Side-chain requirements for a minibinder to ribosomal protein L11 methyltransferase

The target is the 50S ribosomal protein L11 methyltransferase of Bacillota. Its site combines exposed strand edges, an acidic helix and several aromatic side chains, here faced by an 87-residue minibinder. All structures and binding effects described below are computed predictions rather than measurements.

Target sequence: METTFLQVAMMYGREWEDAVDALLADSGTLGTQALDPATIAQYETHHPDWELADGDALRTALHREAEKVADEAPGEDDVIQLVFFSDDATGQQAIERLERKCYEQYGGEIRILHEKRVDNSHWEEEWKKTYRPLSLGKTIEIVPSWMEPTDATRLPIFIEPGMAFGTGTHETTTLCLEALEQLSLEGKRGLDLGTGSGILAIYMKKSGMNDVLATDISEDALRSARENAKRNHVDIAFCESDLLKNVEGRFNVLVSNILAAPLLRLLPDLPSVLYPGAHVVLSGLLATQQETIRSALIHLGFTVTNQSVMGEWAGMEAVWPTTEKSGMEMGNSSTSRAKSASSKETKQ

Starting binder: MKKKLRLIMVTLAIQVETPDGREGPLIETVFVPTDDPNATPDDFPPLERLHVDDGVIFPVSSNAGSGISEEDIDRAIRRARRIFGAR

Predicted complex (target, then binder):
């Protein structure tokens, strides 16, 4: 994905934290990192059960790190906050607006110290430390690309977790993977709509699927997914698409891990991209949203074959009929009535 | 006499997820007190992720075993919501 950023260092007394947060909320920043000596101060107060063995040395070390970043000595209670922007004209303009607001609204109490271009920023490295290999579903281990697999009984999927993580959680990804694990994927054609990091598309391809198309509305997500596919040595077609707008052809399996609102907009168009008997795997919805999605699927002629919940998240599976029906039938399922007349056009 | 503790400097990362995608992260350098002379930063994994959707906070992983103070976690969550949680 993007490997360079424009970084600015902000310096301010801790009492200005709310003002800084308000400035940053409107700044277009991609991420921030704070060096705040007040996090030591909570341990420097008198405590009935303990005291610091070496608090002065730690405070000194933190101030030296801040001084290296700021190119000047911070005050005792100053916060240094690194703020990152895209390395392009948009980011440069955002920095200029931020600098103007700081000067005009706060008169030097919130200072912008420098701007520089950084490669593989320090905040990205610190953020990577929060990741570990993760077992998902029954058969998969998601492995950050800088780590080694830890479970030889699982299929490793190597992912660079970066900024292009989708709307899903480990729960929604697990719900989708568990559904896919139950399907025969070999030789079939699949669509991963809203692919994010590409986890589901990569799984489908590693499981023997013949063709996989992965789509997302975000070019940054697709860049990440392409890199992840390369890391896993799989060949996946990628396409930027708002839902199905740029999707052509039909699929045997469709998986989509997106939020309920875009999902509801997607559902009416799903039949146009599905082979008879196609299996649809959906997640990214809250457990409280299940009935709305279920009702919409049934209304469109799908058979809902599974609903599952993990924490607050839900997953749903549905099947498109093996034969088309003339008009929409009343009620919920094409299998629920004795409809021999509707199937008189028997073989196709 | 009072127990003497040392502080391990660790990273707390808050990833905000909204309906339009992922925002952040907000990263803070925080401290974990320990009386284990062999403890290193790698022994104290920070919170994995914070998920915020239109003002609703989804549960983060328990901070049990993280060692990071509740005050630092609450402050980081509050800041991340202010910076990245509004759409």
């Amino acid at each position: 994905m993007e490997t360079t950023f424009l970084q600015v260092a902000m310096m301010y007394g801790r009492e200005w934290e709310d003002a800084v947060d308000a400035l940053l909320a409107d700044s277009g920043t991609l991420g921030t990192q704070a060096l705040d000596p007040a996090t030591i101060a909570q341990y420097e107060t008198h405590h009935p059960d303990w005291e610091l063995a070496d608090g002065d040395a730690l405070r000194t070390a933190l101030h030296r790190e801040a001084e290296k970043v700021a190119d000047e000595a911070p005050g005792e209670d100053d916060v240094i906050q690194l703020v990152f922007f895209s390395d392009d004209a948009t980011g440069q303009q955002a920095i200029e607006r931020l600098e103007r607001k700081c000067y005009e609204q706060y008169g030097g109490e919130i200072r912008i110290l420098h701007e520089k271009r950084v490669d593989n920023s320090h905040w990205e490295e610190e953020w990577k430390k929060t990741y570990r290999p993760l077992s998902l579903g029954k058969t998969i281990e998601i492995v950050p690309s800088w780590m080694e697999p830890t479970d030889a009984t699982r299929l490793p999927i190597f992912i660079e977790p970066g900024m292009a993580f989708g709307t899903g959680t480990h729960e929604t990804t697990t719900l989708c993977l568990e559904a896919l694990e139950q399907l025969s994927l070999e030789g079939k054609r699949g669509l991963d709509l809203g692919t994010g990091s590409g986890i589901l598309a990569i799984y489908m391809k590693k499981s023997g699927m013949n063709d996989v198309l992965a789509t997302d509305i975000s070019e940054d997500a697709l860049r990440s997914a392409r890199e992840n596919a390369k890391r896993n040595h799989v060949d996946i077609a990628f396409c930027e698409s708002d839902l199905l707008k740029n999707v052509e052809g039909r699929f045997n399996v469709l998986v989509s891990n997106i939020l309920a609102a875009p999902l509801l907009r997607l559902l009416p168009d799903l039949p146009s991209v599905l082979y008879p008997g196609a299996h649809v795997v959906l997640s990214g919805l809250l457990a409280t949203q299940q009935e709305t999605i279920r009702s919409a699927l049934i209304h469109l002629g799908f058979t809902v074959t599974n609903q599952s919940v993990m924490g607050e998240w839900a997953g749903m599976e549905a099947v498109w009929p093996t034969t088309e029906k003339s008009g929409m039938e009343m009620g919920n399922s094409s299998t629920s009535r004795a409809k021999s007349a509707s199937s008189k056009e028997t073989k196709q | 006499m009072k127990k003497k503790l040392r502080l391990i400097m660790v990273t707390l990362a808050i990833q905000v997820e909204t309906p339009d995608g992922r925002e952040g992260p907000l990263i803070e350098t925080v401290f974990v007190p320990t009386d284990d002379p062999n403890a290193t930063p790698d022994d104290f994994p920070p919170l994995e992720r914070l998920h915020v959707d239109d003002g609703v906070i989804f549960p983060v992983s328990s901070n049990a075993g993280s060692g990071i103070s509740e005050e630092d976690i609450d402050r980081a969550i509050r800041r991340a919501r202010r910076i990245f949680g509004a759409r």

Each step edits the parent sequence, meaning the best binder up to that point.

1. P25M, I27D and R79Q together rank worse than the starting binder. Binder Arg79 forms salt bridges with target Glu17 and Asp21 and hydrogen bonds with Tyr12 and Gln81, whereas the neutral Gln79 reaches only Asp21. Binder Met25 and Asp27 still pair with the target strand but lose their packing against Trp127, and the pose shifts. Any of these losses could contribute.

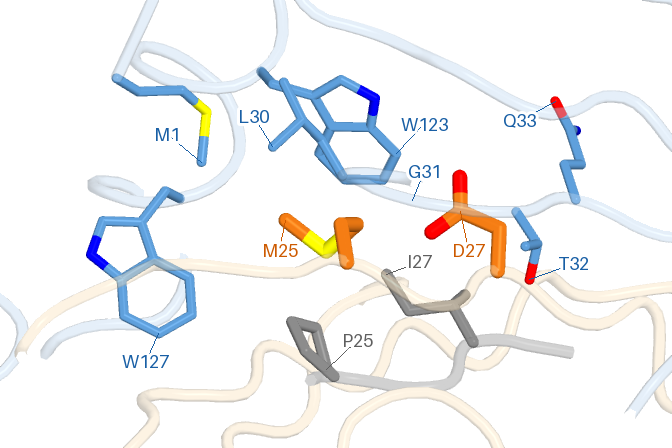
I27D and P25M near target Thr32, Trp123 and Trp127, with old side chains gray, new ones orange and target residues blue. Each close-up shows one of several predicted models, with close polar atoms joined by dashes; the text follows the consensus of the predictions, so the two can differ.

2. The combination K3H, G24S, H51L and D72Y is predicted to destabilize the complex. Binder His3 preserves the backbone bonds to target Asp49 and Glu51, while Ser24 and Leu51 make no lasting contact. Binder Tyr72 trades a hydrogen bond to target Gln42 for one to the Thr39 backbone and lies against Tyr43. The binder moves and its Ile27 leaves target Trp127, possibly to accommodate the larger ring.

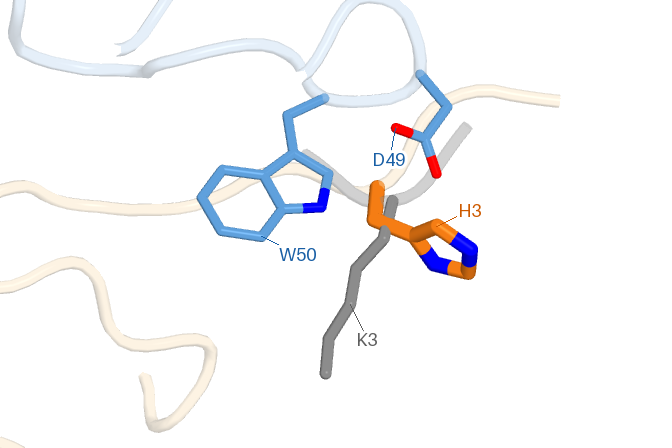
K3H beside target Asp49 and Trp50, with the old binder superimposed on the new pose.

3. With K4Q, R22W, P33V and R79W, the design ranks far worse. No reliable pose emerges, so the new contacts are unknown. In the parent sequence, Lys4 and Arg79 pair with target carboxylates and Pro33 rests on target Tyr43. Losing those charge pairs is a plausible cause.

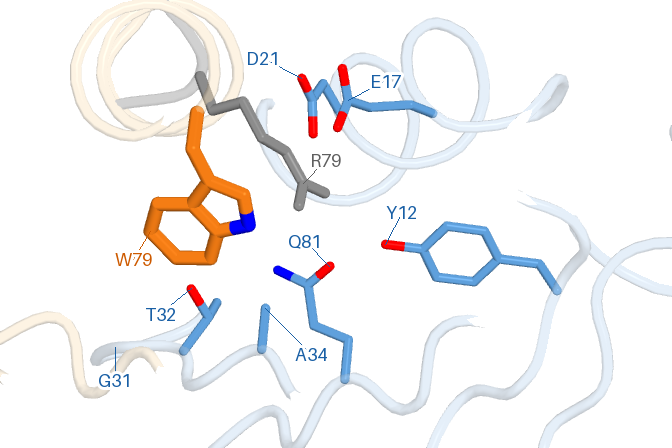
R79W placed on the earlier pose, near target Tyr12, Glu17, Asp21 and Gln81.

4. Q15R, P25D and F84L leave the ranking essentially unchanged and are not retained. Binder Arg15 and Asp25 preserve the packing on target Trp127, and Asp25 adds hydrogen bonds to Trp123 and the Leu30 backbone. Binder Leu84 only grazes target Thr29 and Gly31, which the phenylalanine covers. Gains and losses may cancel.

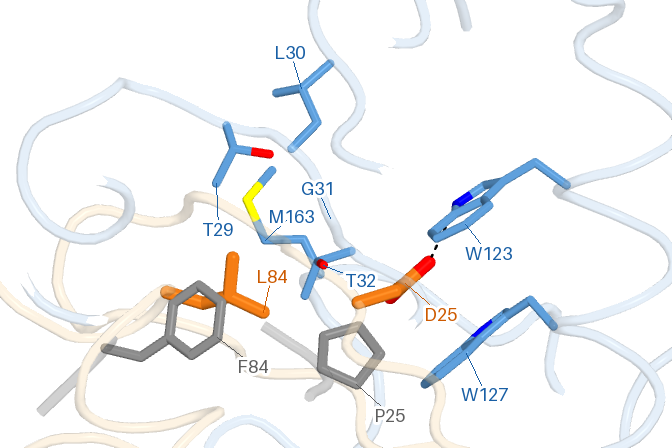
P25D and F84L with target Thr29, Gly31, Trp123 and Trp127.

5. K2P, A13S and R79E are predicted to destabilize the complex greatly, and the binder cannot be placed with confidence. In the parent sequence, Lys2 bonds to the backbone of target His47 and Ala13 contacts target Trp127. Binder Glu79 would put a negative charge beside target Glu17 and Asp21, so repulsion is a likely contributor.

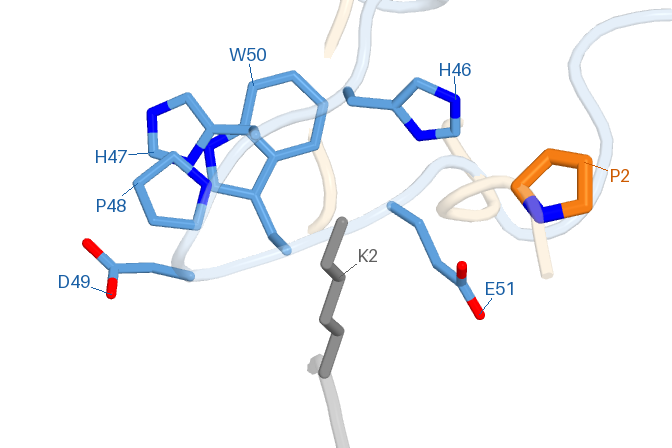
K2P placed on the earlier pose, beside target His47, Pro48 and Trp50.

6. The design carrying A13L, E23R and G24Y ranks better and becomes the parent sequence. Binder Tyr24 packs against target Leu30, which glycine scarcely reaches. Binder Arg23 brushes the target loop around Phe165, while Leu13 has less contact with Trp127 than alanine does. The pose shifts, joining binder Arg6 to target Asp54 and breaking the salt bridge from binder Lys4 to target Glu51. Covering Leu30 may help, although no edit is tested alone.

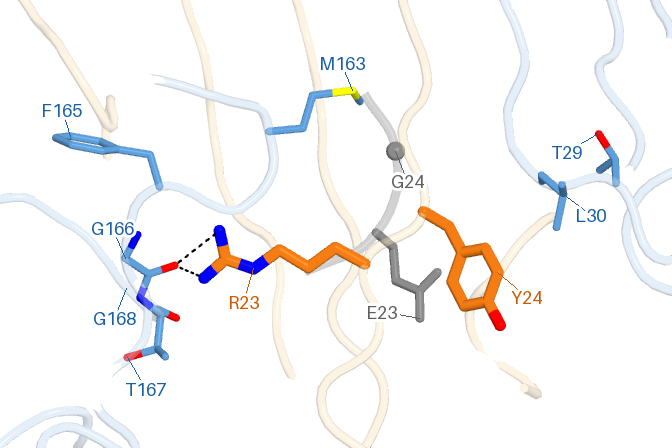
E23R and G24Y near target Leu30, Met163 and Phe165.

7. E48D, L50V, I57R and S69P are predicted to stabilize the complex and are carried forward. Binder Asp48 settles against target Thr169, where the glutamate makes only glancing contacts elsewhere, and Val50 exchanges target Gly168 for His170. Nearby, binder Val52 moves from target Leu259 to Trp313. Since binder Arg57 and Pro69 make little or no contact, a closer fit of the shorter side chains on the third strand is a reasonable inference.

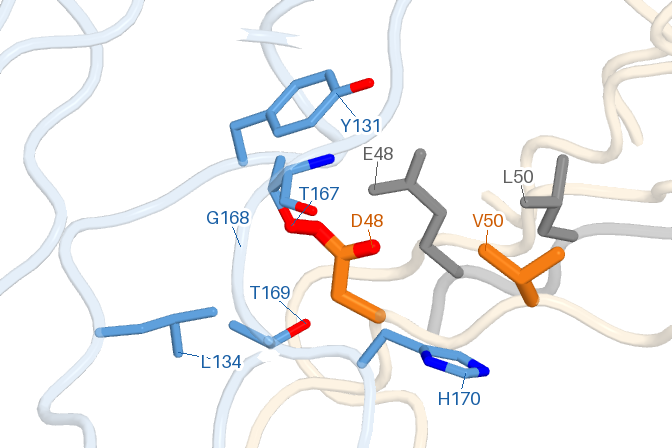
E48D and L50V near target Thr169 and His170, with the old binder superimposed on the new pose.

8. Introducing P25F, D48F and R87Q makes the design rank far worse. Binder Phe25 gains packing on the target's Phe5, Leu30 and Phe84, but Phe48 loses target Thr169, and Gln87 gives up the arginine's bond to the Thr29 backbone. The pose shifts, and binder Thr11 and Leu13 leave target Thr130. The added hydrophobic contact apparently fails to offset these losses.

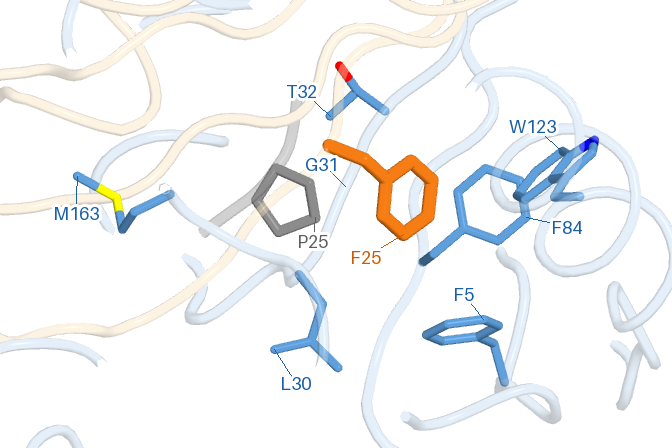
P25F among target Phe5, Leu30, Phe84 and Trp123.

9. A large destabilization is predicted for Q15T, T29P and N63P. Binder Asn63 hydrogen-bonds to target Thr130 and Arg132, whereas proline, which lacks both a backbone NH and a polar side chain, holds neither. Binder Pro29 gains packing on target Ala34, and Thr15 loses only marginal contacts. Detachment of the loop at position 63 seems the likeliest cause.

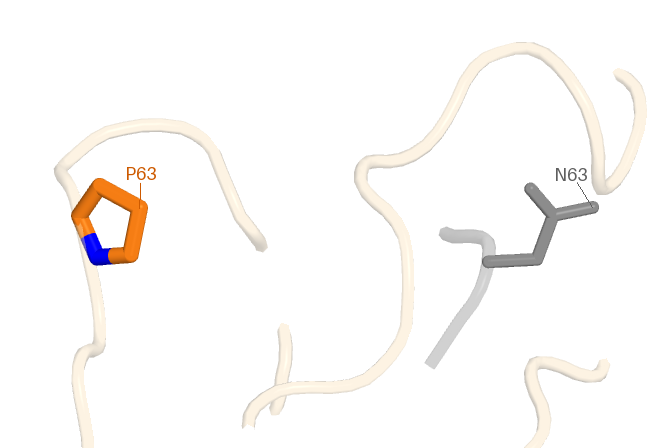
N63P, with the old binder superimposed on the new pose and no target residue near enough to draw.

10. R6Y, P25F and N63P rank far worse than the parent sequence. Binder Tyr6 replaces the salt bridge to target Asp54 with packing on Ala53, and Phe25 reaches target Phe5 but leaves Trp123 as the binder shifts. Binder Pro63 again loses target Thr130 and Arg132, which supports a role for the asparagine without isolating it.

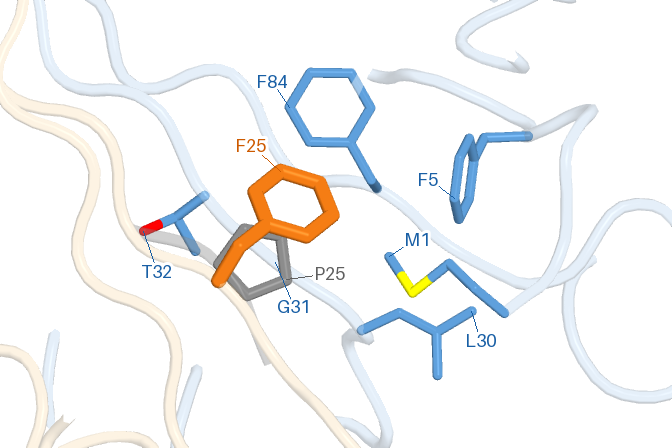
P25F near target Phe5, Leu30 and Phe84, with the old binder superimposed on the new pose.

11. Together, Q15T, P25F and N38D are predicted to destabilize the complex. Binder Thr15 and Asp38 have no persistent target contact, which draws attention to Phe25. Its ring again lies against target Phe5 and Leu30, while binder Thr11 and Leu13 lose target Thr130, as in steps 8 and 10. The ring may gain its contacts at the neighboring strand's expense.

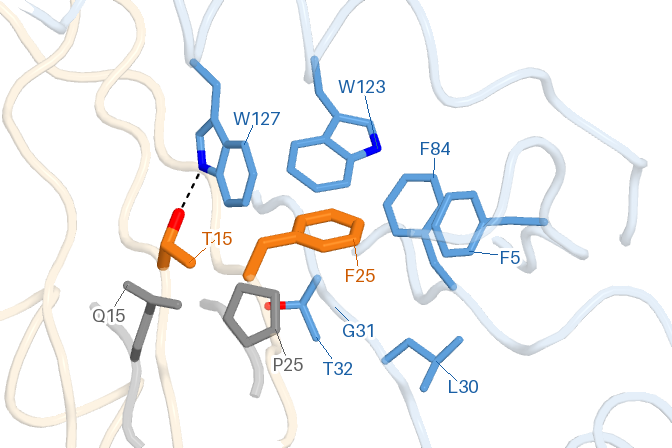
P25F and Q15T with target Phe5, Leu30, Trp123 and Trp127.

12. The variant with L5P, L13I and G21D ranks worse. Binder Pro5 retains the backbone bond to target Ala53 but loses that to Glu51, consistent with its missing amide hydrogen. Binder Ile13 contacts only target Thr130, where leucine also reaches Trp127 and Tyr131, and Asp21 of the binder stays off the interface. Poorer strand pairing and reduced packing may both matter.

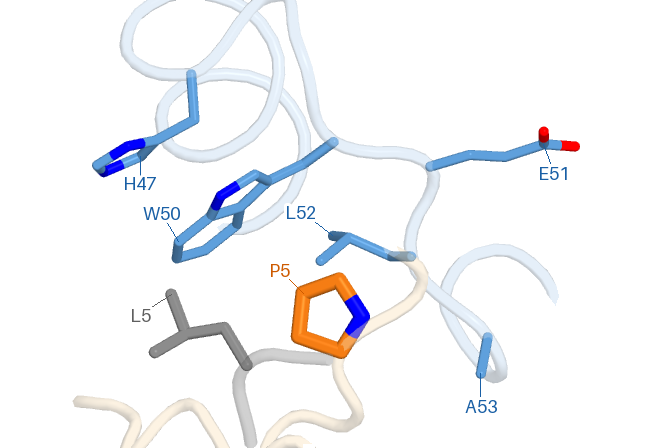
L5P beside target Trp50, Glu51, Leu52 and Ala53.

13. D48E, P59E and R79Y are predicted to destabilize the complex strongly. Binder Tyr79 keeps a hydrogen bond to target Gln81 but forfeits the bond to Tyr12 and the salt bridges to Glu17 and Asp21. Binder Glu48 moves from target Thr169 to Phe165 and His170, and Glu59 only skims Ala164. The lost positive charge is a probable factor, since every variant lacking Arg79 ranks below its parent sequence.

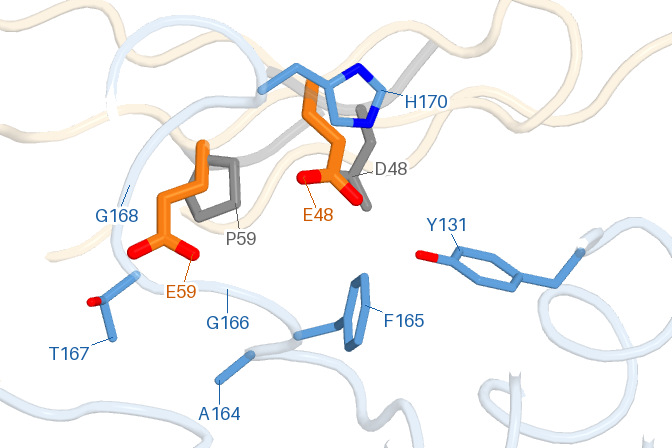
D48E and P59E near target Ala164, Phe165 and His170.

14. A worse ranking follows R23E, I27T and T29A. Binder Thr27 maintains the backbone pairing with target Thr32 and Ala34 but lacks the isoleucine's packing on Gln33, Trp123 and Trp127. Binder Glu23 loses the arginine's packing on target Ala164 and Phe165, while position 29 remains peripheral. Backbone pairing thus appears to benefit from side-chain support.

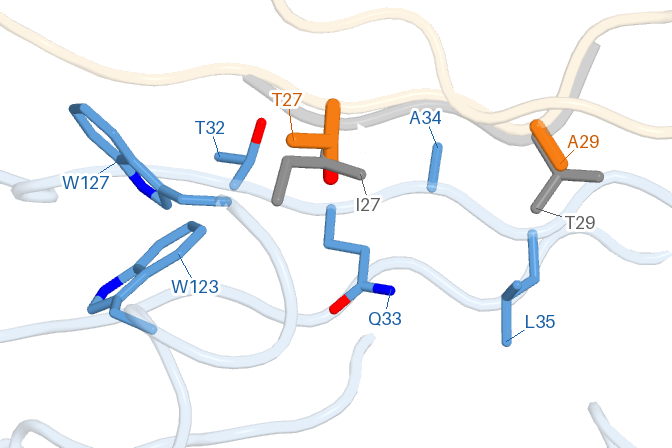
I27T and T29A with target Gln33, Ala34, Trp123 and Trp127.

15. T11R, T29P, N63P and R82E rank far worse. Binder Arg82 forms salt bridges with target Asp18 and Asp21, and Glu82 confronts them with a like charge. Binder Pro63 again releases target Thr130 and Arg132, Arg11 hardly reaches Thr130, and Pro29 rests on Ala34 in a shifted pose. Repulsion and loop detachment probably both contribute.

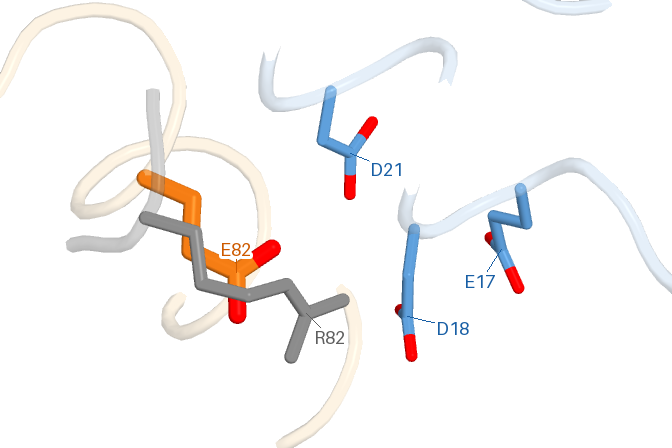
R82E facing target Glu17, Asp18 and Asp21.

16. For R22S, D72I and I83H, the prediction is a greatly destabilized complex, with no dependable pose. In the parent sequence, Asp72 hydrogen-bonds to target Tyr43, Ile83 lies against target Asp21 and Leu24, and Arg22 has no stable contact. The helix edits may mismatch polar and nonpolar surfaces, but there are no new contacts to confirm this.

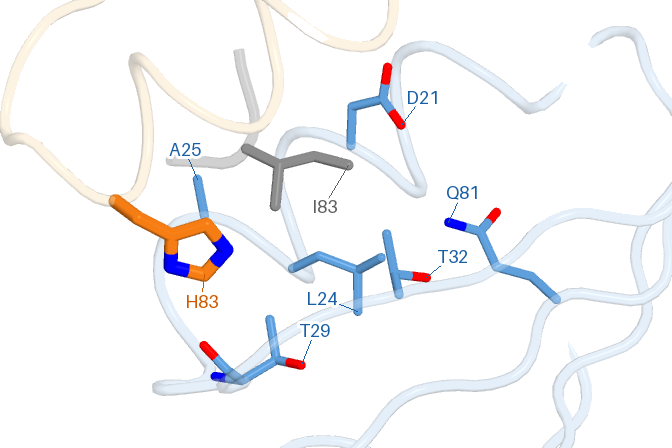
I83H placed on the earlier pose, near target Asp21, Leu24 and Ala25.

The best design is that of step 7, which carries A13L, E23R, G24Y, E48D, L50V, I57R and S69P. It ranks far better than the starting binder, and its interface is predicted with confidence.

Final binder: MKKKLRLIMVTLLIQVETPDGRRYPLIETVFVPTDDPNATPDDFPPLDRVHVDDGVRFPVSSNAGSGIPEEDIDRAIRRARRIFGAR

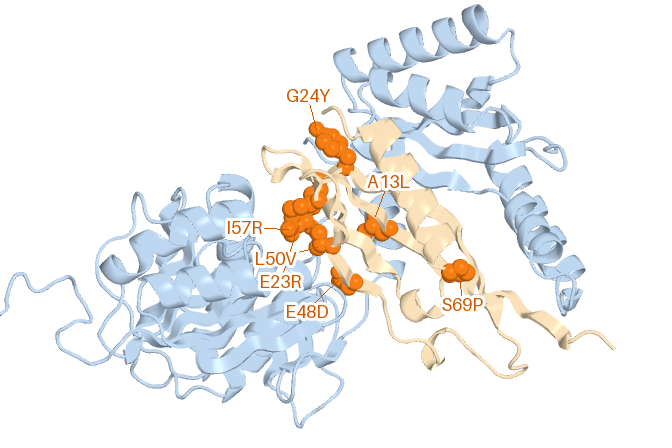
The final complex, with the target pale blue, the binder pale orange and side chains that differ from the start as orange spheres.

Because the edits come in groups, the preferences at individual positions remain inferences. Against the target's acidic helix (Glu17, Asp18 and Asp21), the predictions favor arginine at binder positions 79 and 82. The same binder helix supplies a nonpolar Ile83 for target Leu24 and a hydrogen-bonding Asp72 for target Tyr43. The modelled interface also rests on backbone pairing, from binder positions 3 and 5 to target Glu51 and Ala53, and from positions 25 and 27 to target Thr32 and Ala34.

Around this framework, the predictions favor aliphatic binder residues, Leu13 and Ile27, on the target's aromatic surface at Trp127, together with Tyr24 over target Leu30 and Arg23 against target Phe165. They also favor the short binder side chains Asp48 and Val50 beside target Thr169 and His170, and a polar Asn63 bonded to target Thr130 and Arg132. They disfavor neutral or acidic replacements of binder Arg79, an acid at 82, proline at 5 or 63, small polar residues at 27, and phenylalanine at 25, whose extra contacts come with losses elsewhere.